Interviewer: The target is a ketosteroid isomerase family protein from an unclassified Nocardia: MSATPHRERDLEAVRFQRSRGRSFTTLYFAQLTARQSTLELWYAEDAQLTVGDTPYVGTTAIFEQLVRFPQAGYNVNAIDVQSDIASSTLLRATGNLMLDGTPDARPFETSFTLNSSSMIADQTFQGI

The starting binder is a nanobody: EVQLVESGGGLVQAGGSLRLSCVASGIDVEEDAIAWYRQPPGNERDWVATIFGHIKLYADSVKGRFTVSRDNAKNTLYLQMNSLEPEDTATYYCWDMDDLIWGQGTLVTVSS

Computed backbone of the complex, before any changes:
């Protein structure tokens, strides 16, 4: 690193992206568990959610499927955030969920592709 | 350095309105998740509202009465509080969820 503190700025940028990822996932799962219809506003108009192998396209279809998820608490254990060339952001959250009324934790994973307006353009959800 | 400074608190009669401001420096209010919290006297801080991009979220107790907004040119968030009730009496804080920074708070007192 020459005359600039390039390494320190890189570490701050990584920490900032992880904090933004934690804010995103915290708010997302709060909305999901509360079944708030404002969750539709997170998605681009032509977004796709894939649950297991089944796709759902469009904000209305996506929200209708999200409210069909069983009631659960989501404990996010890891978040990976990467930005790419087209100003898209890939956010991958993994953790455990606990269905209401059961003691068992189950692993889950969801990945979001955010467009340049920070709206969800694509999402996969496994373990539900 | 990230700083958040609240203002606009004061004494107001029940049924009245008040607008709080949260002026930010060291961050871009357009990009961060920023929340309003309130701490009633002798109680814990309670969540009030969050703004994150174009998404606005509200606690059930304030829905329909409070509106969160932002002015990106002034790097400022607002909390418009209408139909105030004595139970809204609290010190109001803004909080940057991304940097984990609180403001100093502004006191709102609603008299009956």
């Amino acid at each position: 690193m020459s005359a600039t503190p390039h390494r320190e700025r890189d570490l701050e940028a990584v920490r900032f992206q992880r904090s933004r990822g934690r804010s995103f996932t915290t708010l997302y799962f709060a909305q999901l568990t509360a079944r708030q219809s404002t969750l539709e506003l997170w998605y681009a108009e032509d977004a796709q959610l894939t649950v297991g192998d089944t796709p759902y396209v469009g904000t209305t279809a996506i929200f209708e499927q999200l409210v069909r998820f069983p009631q659960a608490g989501y404990n996010v254990n890891a978040i990976d955030v990467q930005s790419d060339i087209a100003s898209s952001t890939l956010l991958r959250a993994t953790g455990n969920l606990m269905l209401d009324g059961t003691p068992d934790a189950r692993p889950f994973e969801t990945s979001f592709t955010l467009n340049s307006s920070s709206m969800i353009a694509d999402q996969t959800f496994q373990g539900i | 350095e990230v700083q958040l400074v609240e203002s606009g608190g004061g004494l107001v009669q029940a049924g009245g309105s008040l607008r709080l401001s949260c002026v930010a420096s060291g961050i871009d209010v357009e990009e961060d998740a920023i929340a309003w919290y309130r701490q009633p006297p002798g109680n814990e801080r309670d969540w009030v509202a969050t703004i994150f991009g174009h998404i606005k979220l509200y606690a059930d107790s304030v829905k329909g009465r409070f509106t969160v907004s932002r002015d990106n040119a002034k790097n400022t968030l607002y909390l418009q509080m209408n139909s105030l009730e004595p139970e809204d009496t609290a010190t109001y804080y803004c909080w940057d969820m991304d940097d984990l920074i609180w403001g100093q708070g502004t006191l709102v007192t609603v008299s009956s």

Where do they meet?

Designer: Mostly on the target's helices, where F24, L27, L41 and W42 offer hydrophobic surface and S19, R20, R22 and S23 offer polar groups. Numbering is sequential along each chain, not by an antibody scheme. All structures and binding changes here are computed, not measured.

Interviewer: Take A to L at position 33 with L to I at position 57. Binder A33 grazes target S23 and L27, and binder L57 rests on target L27 and Q31. Would you expect a looser hold?

Designer: Yes, it is predicted to loosen, and no reliable pose emerges. Added bulk or altered branching may fit poorly, but the two can't be separated.

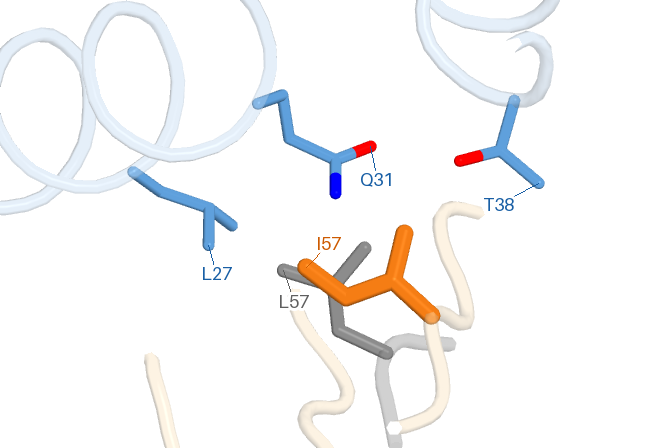
L to I at position 57 near target L27, Q31 and T38, with the old side chain gray, the new one orange and target residues blue. Throughout, dashed lines are the polar contacts of just the one model drawn; the discussion ignores those that don't recur across predictions.

Interviewer: What happens with L to N at position 57 alone, replacing that same leucine?

Designer: Predicted binding decreases, with no trustworthy placement. A polar amide probably substitutes poorly for leucine against target L27.

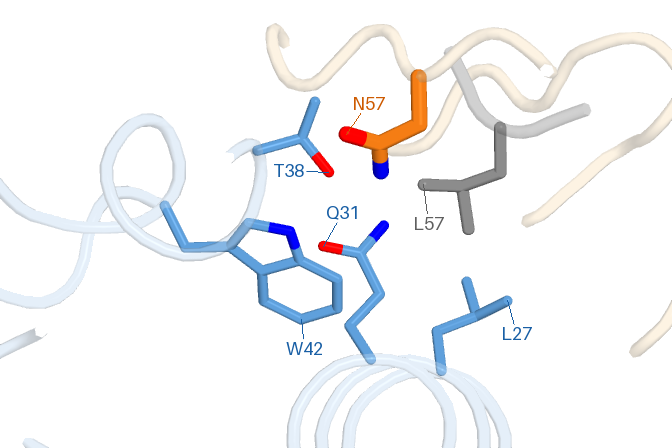
L to N at position 57, with target L27, Q31, T38 and W42.

Interviewer: Binder I55 lies against target L41 and W42. Does I to P at position 55, with A to V at the lightly touching position 33, reduce binding?

Designer: Yes, the prediction is weaker and the pose uncertain. Proline might distort CDR2, or valine might crowd the target helix.

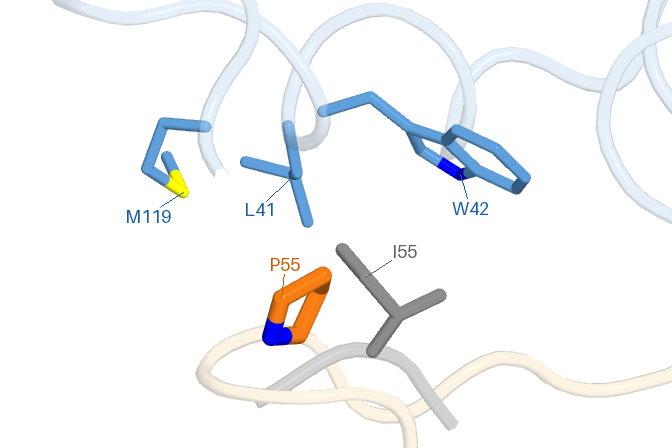
I to P at position 55, with target L41, W42 and M119.

Interviewer: Binder H54 hydrogen-bonds to the backbone of target L41 and touches target M119. Is H to G at position 54 favourable?

Designer: No, it is predicted to be unfavourable. The pose is unresolved, but glycine has no side chain to supply those contacts and may make the loop floppier.

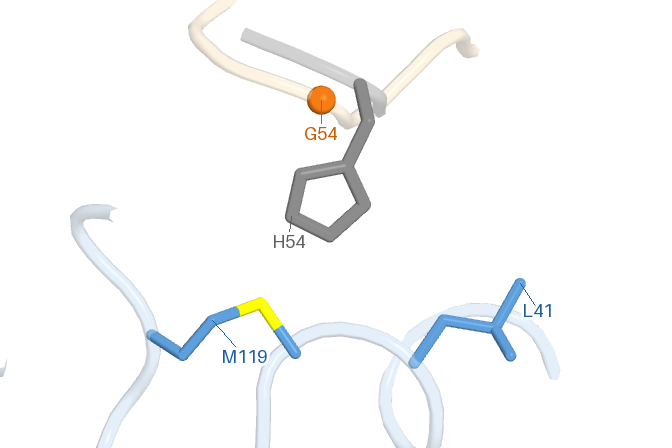
H to G at position 54, with target L41 and M119.

Interviewer: In CDR3, M97 touches target S23 and L27, while D98 forms a salt bridge with target R20 and hydrogen bonds with target S19 and S23. Rate M to V at position 97 plus D to P at position 98 for affinity.

Designer: Strongly positive, as modelled, and this mutant becomes the parent sequence. V97 meets target T26. P98 sits against target S19 and R22, its backbone hydrogen-bonding to that arginine. In CDR1, D32 gains a hydrogen bond to target S19, and A33 gains packing and a backbone hydrogen bond with target S23. A smaller side chain and a stiffer loop may let the binder reseat, outweighing the lost salt bridge, though neither mutation can be credited alone.

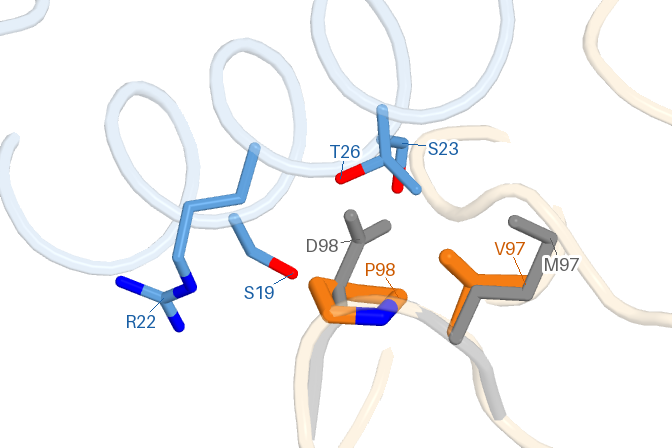
M to V at position 97 and D to P at position 98, with the old binder laid onto the new pose beside target S19, R22, S23 and T26.

Interviewer: With D to K at position 32, replacing that partner of target S19, does the mutant hold on as well?

Designer: No, its predicted hold is far weaker, with no dependable pose. Lysine probably sacrifices the hydrogen bond while bringing positive charge toward an arginine-rich helix.

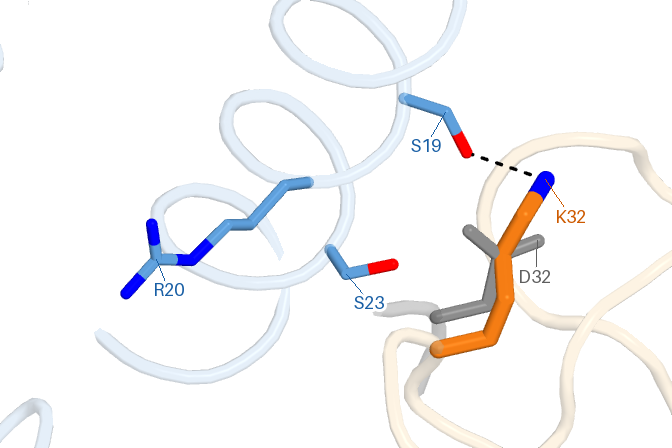
D to K at position 32, with target S19, R20 and S23.

Interviewer: Binder E31 only brushes target R20 and S23, whereas binder F52 nestles among target S23, F24, L27 and W42. Would E to Y at position 31 with F to I at position 52 loosen the hold?

Designer: Yes, greatly, in the prediction, and the binder has no clear placement. Isoleucine may not fill the ring's space, though this pair doesn't isolate the cause.

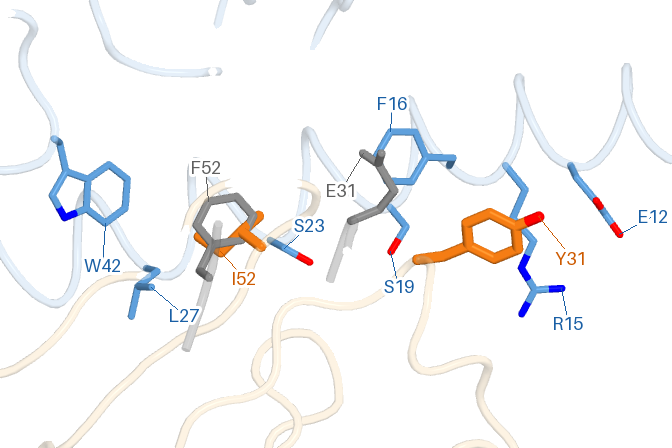
E to Y at position 31 and F to I at position 52, with target residues including F16, S23, L27 and W42.

Interviewer: Binder L57 now touches target Q31 and T38. What happens with L to F at position 57?

Designer: Computed binding drops sharply. The ring reaches target L27 and Q31, but binder G26 loses its backbone hydrogen bond to target R15, and binder D99 its salt bridge to target R22. In this parent sequence, accommodating the ring may shift the whole binder.

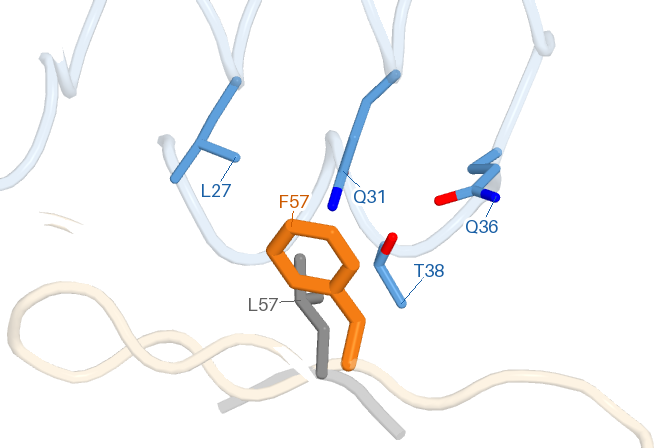
L to F at position 57, with target L27, Q31, Q36 and T38.

Interviewer: Does D to V at position 32, again replacing the hydrogen-bond partner of target S19, reduce binding?

Designer: Yes, it is predicted to. Valine still touches that serine, but its side chain cannot hydrogen-bond, a plausible reason for the loss. The bond from binder G26 to target R15 also goes.

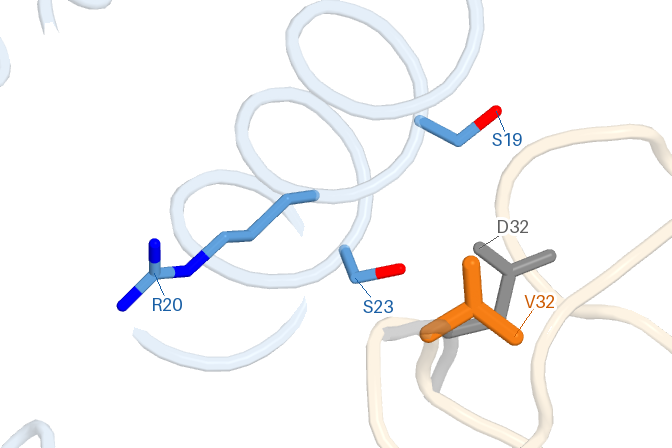
D to V at position 32, with target S19, R20 and S23.

Interviewer: Binder E31 makes little contact, and I55 now leans only on target W42. How do you rate E to Y at position 31 with I to L at position 55?

Designer: Positive for predicted affinity, so both join the parent sequence. Y31 lies against target F16 and R20, and L55 reaches target L41 as well as W42. Binder F52 adds contact with target R20, while binder L57 leaves target Q31 and binder P98 leaves target S19. Tyrosine offers a broad face to a phenyl ring and an arginine, and leucine may fit its hydrophobic patch better. Either could drive the gain.

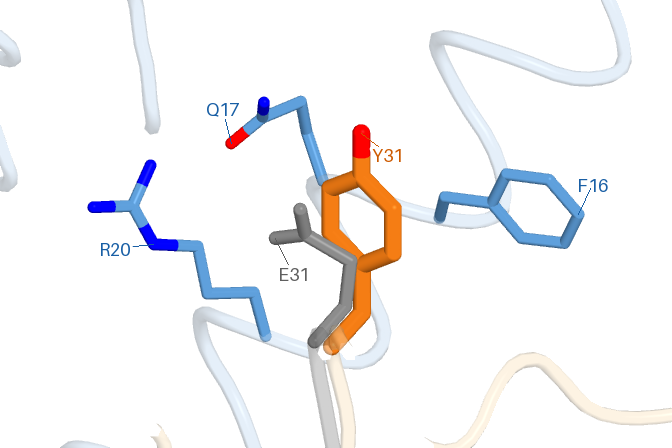
E to Y at position 31, with target F16, Q17 and R20.

Interviewer: Take Y to R at position 31, replacing the ring on target F16 and R20, and P to D at position 98, replacing the proline on target R22. Does that hold as well?

Designer: No, the modelled hold is much poorer, without a convincing pose. Arginine may be repelled by target R20, and aspartate, despite its suitable charge, may not preserve the loop's shape.

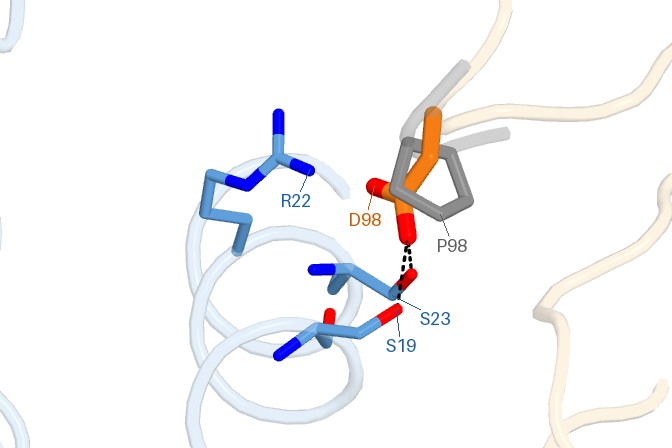
P to D at position 98, with target S19, R22 and S23.

Interviewer: Binder F52 contacts target R20, S23, F24, L27 and W42. Would you expect F to Y at position 52, with P to V at position 98 beside target R22, to loosen things?

Designer: Yes, a large loosening is predicted, leaving no reliable contacts to inspect. The added hydroxyl might lack room or a partner, and valine lacks proline's backbone constraint.

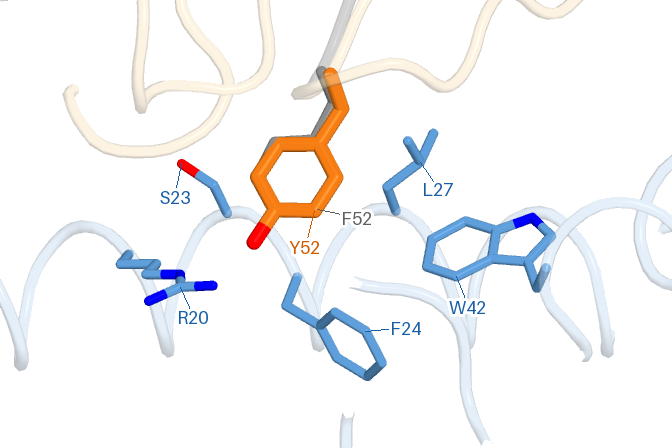
F to Y at position 52, with target R20, S23, F24, L27 and W42.

Interviewer: What happens with D to S at position 32, where aspartate bonds to target S19?

Designer: Predicted binding falls steeply. Serine only skims target S19 and S23, and binder F52 loses contact with target R20. Polarity alone seems insufficient. Given the lysine and valine results, aspartate's reach and negative charge probably matter.

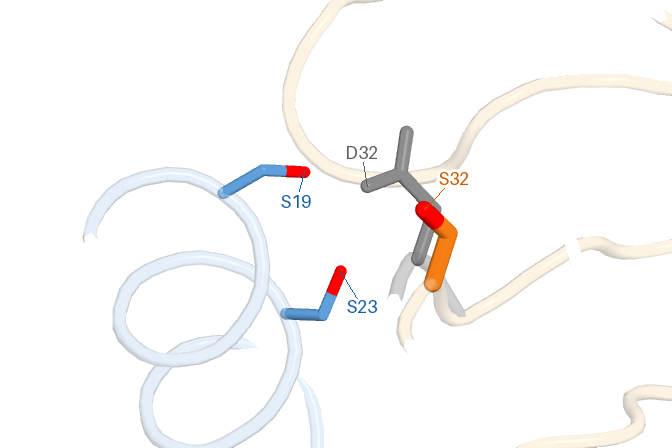
D to S at position 32, with target S19 and S23.

Interviewer: Binder L55 covers target L41 and W42, and binder D99 pairs with target R22. Does L to G at position 55 with D to L at position 99 reduce binding?

Designer: Yes, severely in the prediction, and no pose is clear. The pair removes both a hydrophobic side chain and a charge partner, so either loss could be responsible.

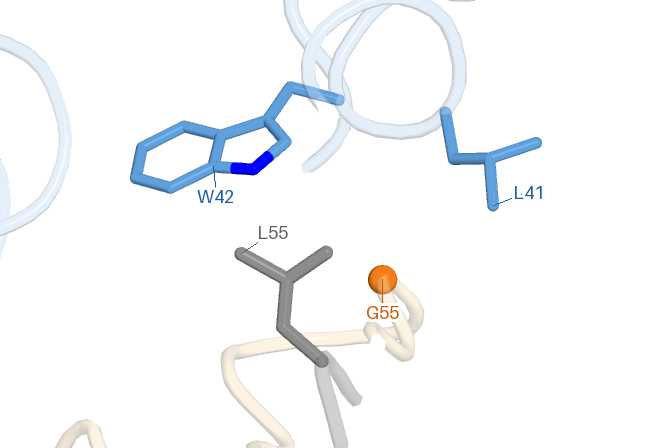
L to G at position 55, with target L41 and W42.

Interviewer: Binder H54 now scarcely reaches target S117. Is H to K at position 54 a favourable change?

Designer: No, it is computed to be unfavourable. Lysine makes the same faint contact, while binder L57 comes away from target L27. The local contacts don't explain the result.

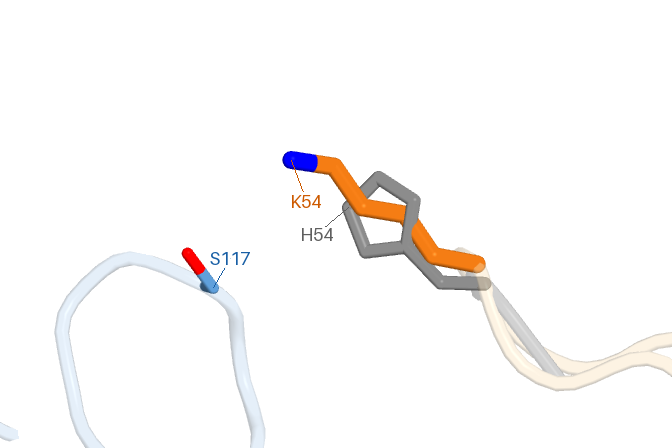
H to K at position 54, with target S117.

Interviewer: In the parent sequence, L57 rests on target L27 and T38. Rate L to F at position 57 here.

Designer: Positive, by prediction, and it is carried forward. F57 contacts target Q31, T38 and W42, while binder A33 gains target L27 and binder H54 gains target S118. This same mutation is strongly disfavoured without binder Y31 and L55, so they presumably let the ring settle against the tryptophan.

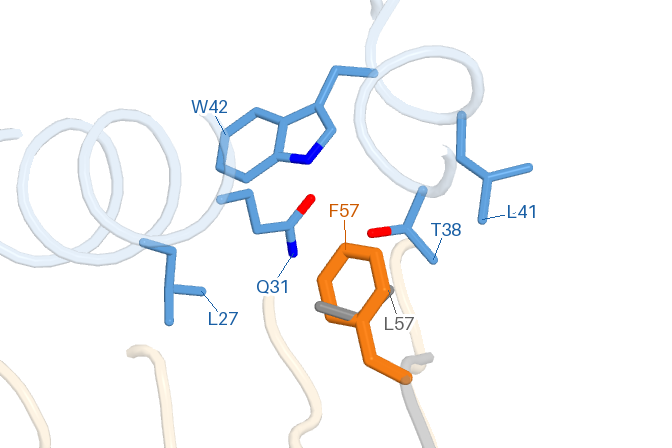
L to F at position 57, with target L27, Q31, T38, L41 and W42.

Interviewer: Consider F to A at position 57, replacing the ring on target Q31, T38 and W42, with P to N at position 98, against target R22. Is the hold as good as before?

Designer: No, it is expected to be far weaker, and the placement is doubtful. Alanine probably leaves a gap and asparagine may relax CDR3, but their shares are unknown.

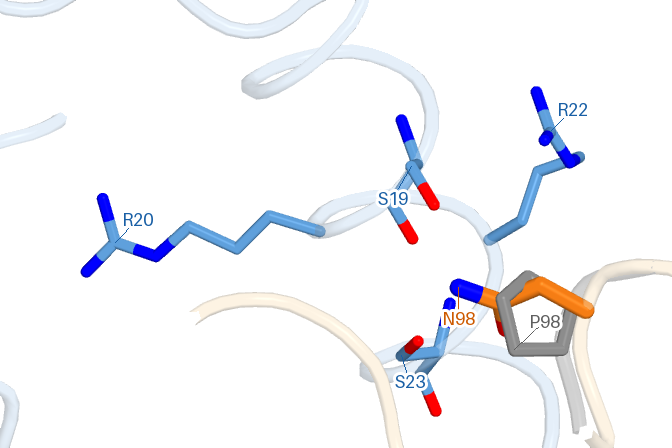
P to N at position 98, with the mutant laid onto the parent sequence's pose beside target S19, R20, R22 and S23.

Interviewer: Which design comes out best overall?

Designer: The one carrying Y31, L55, F57, V97 and P98, which has a confidently modelled interface and is predicted to bind far better than the start: EVQLVESGGGLVQAGGSLRLSCVASGIDVEYDAIAWYRQPPGNERDWVATIFGHLKFYADSVKGRFTVSRDNAKNTLYLQMNSLEPEDTATYYCWDVPDLIWGQGTLVTVSS

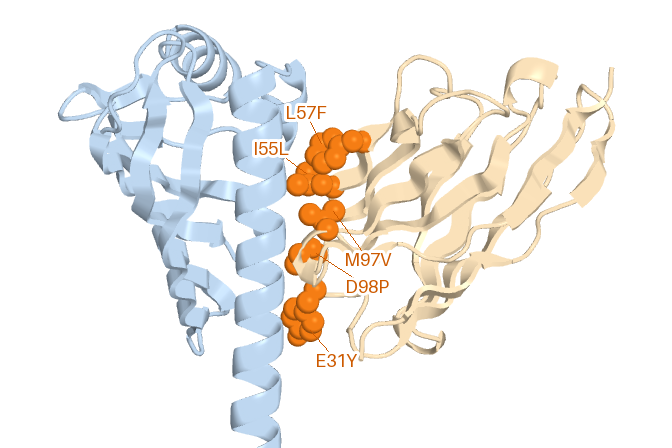
The whole final complex, with the target pale blue, the binder pale orange and side chains that differ from the start as orange spheres.

Interviewer: What does this target want from a binder?

Designer: The predictions favour a hydrophobic CDR2, with F52, L55 and F57 around target W42, T50 on target L27, and histidine kept at position 54. In CDR1, they favour an aromatic Y31 against target F16 and R20, aspartate at position 32 for target S19, and a small A33 whose backbone bonds to target S23. In CDR3, they favour compact V97 on target T26, with rigid P98 and acidic D99 engaging target R22.

They disfavour replacing binder D32, adding positive charge near the target's arginines, and stripping side chains from CDR2. Mutants that lose binder F52 or P98 also fare badly, though always alongside a second mutation. Phenylalanine at binder position 57 is favoured only once Y31 and L55 are in place.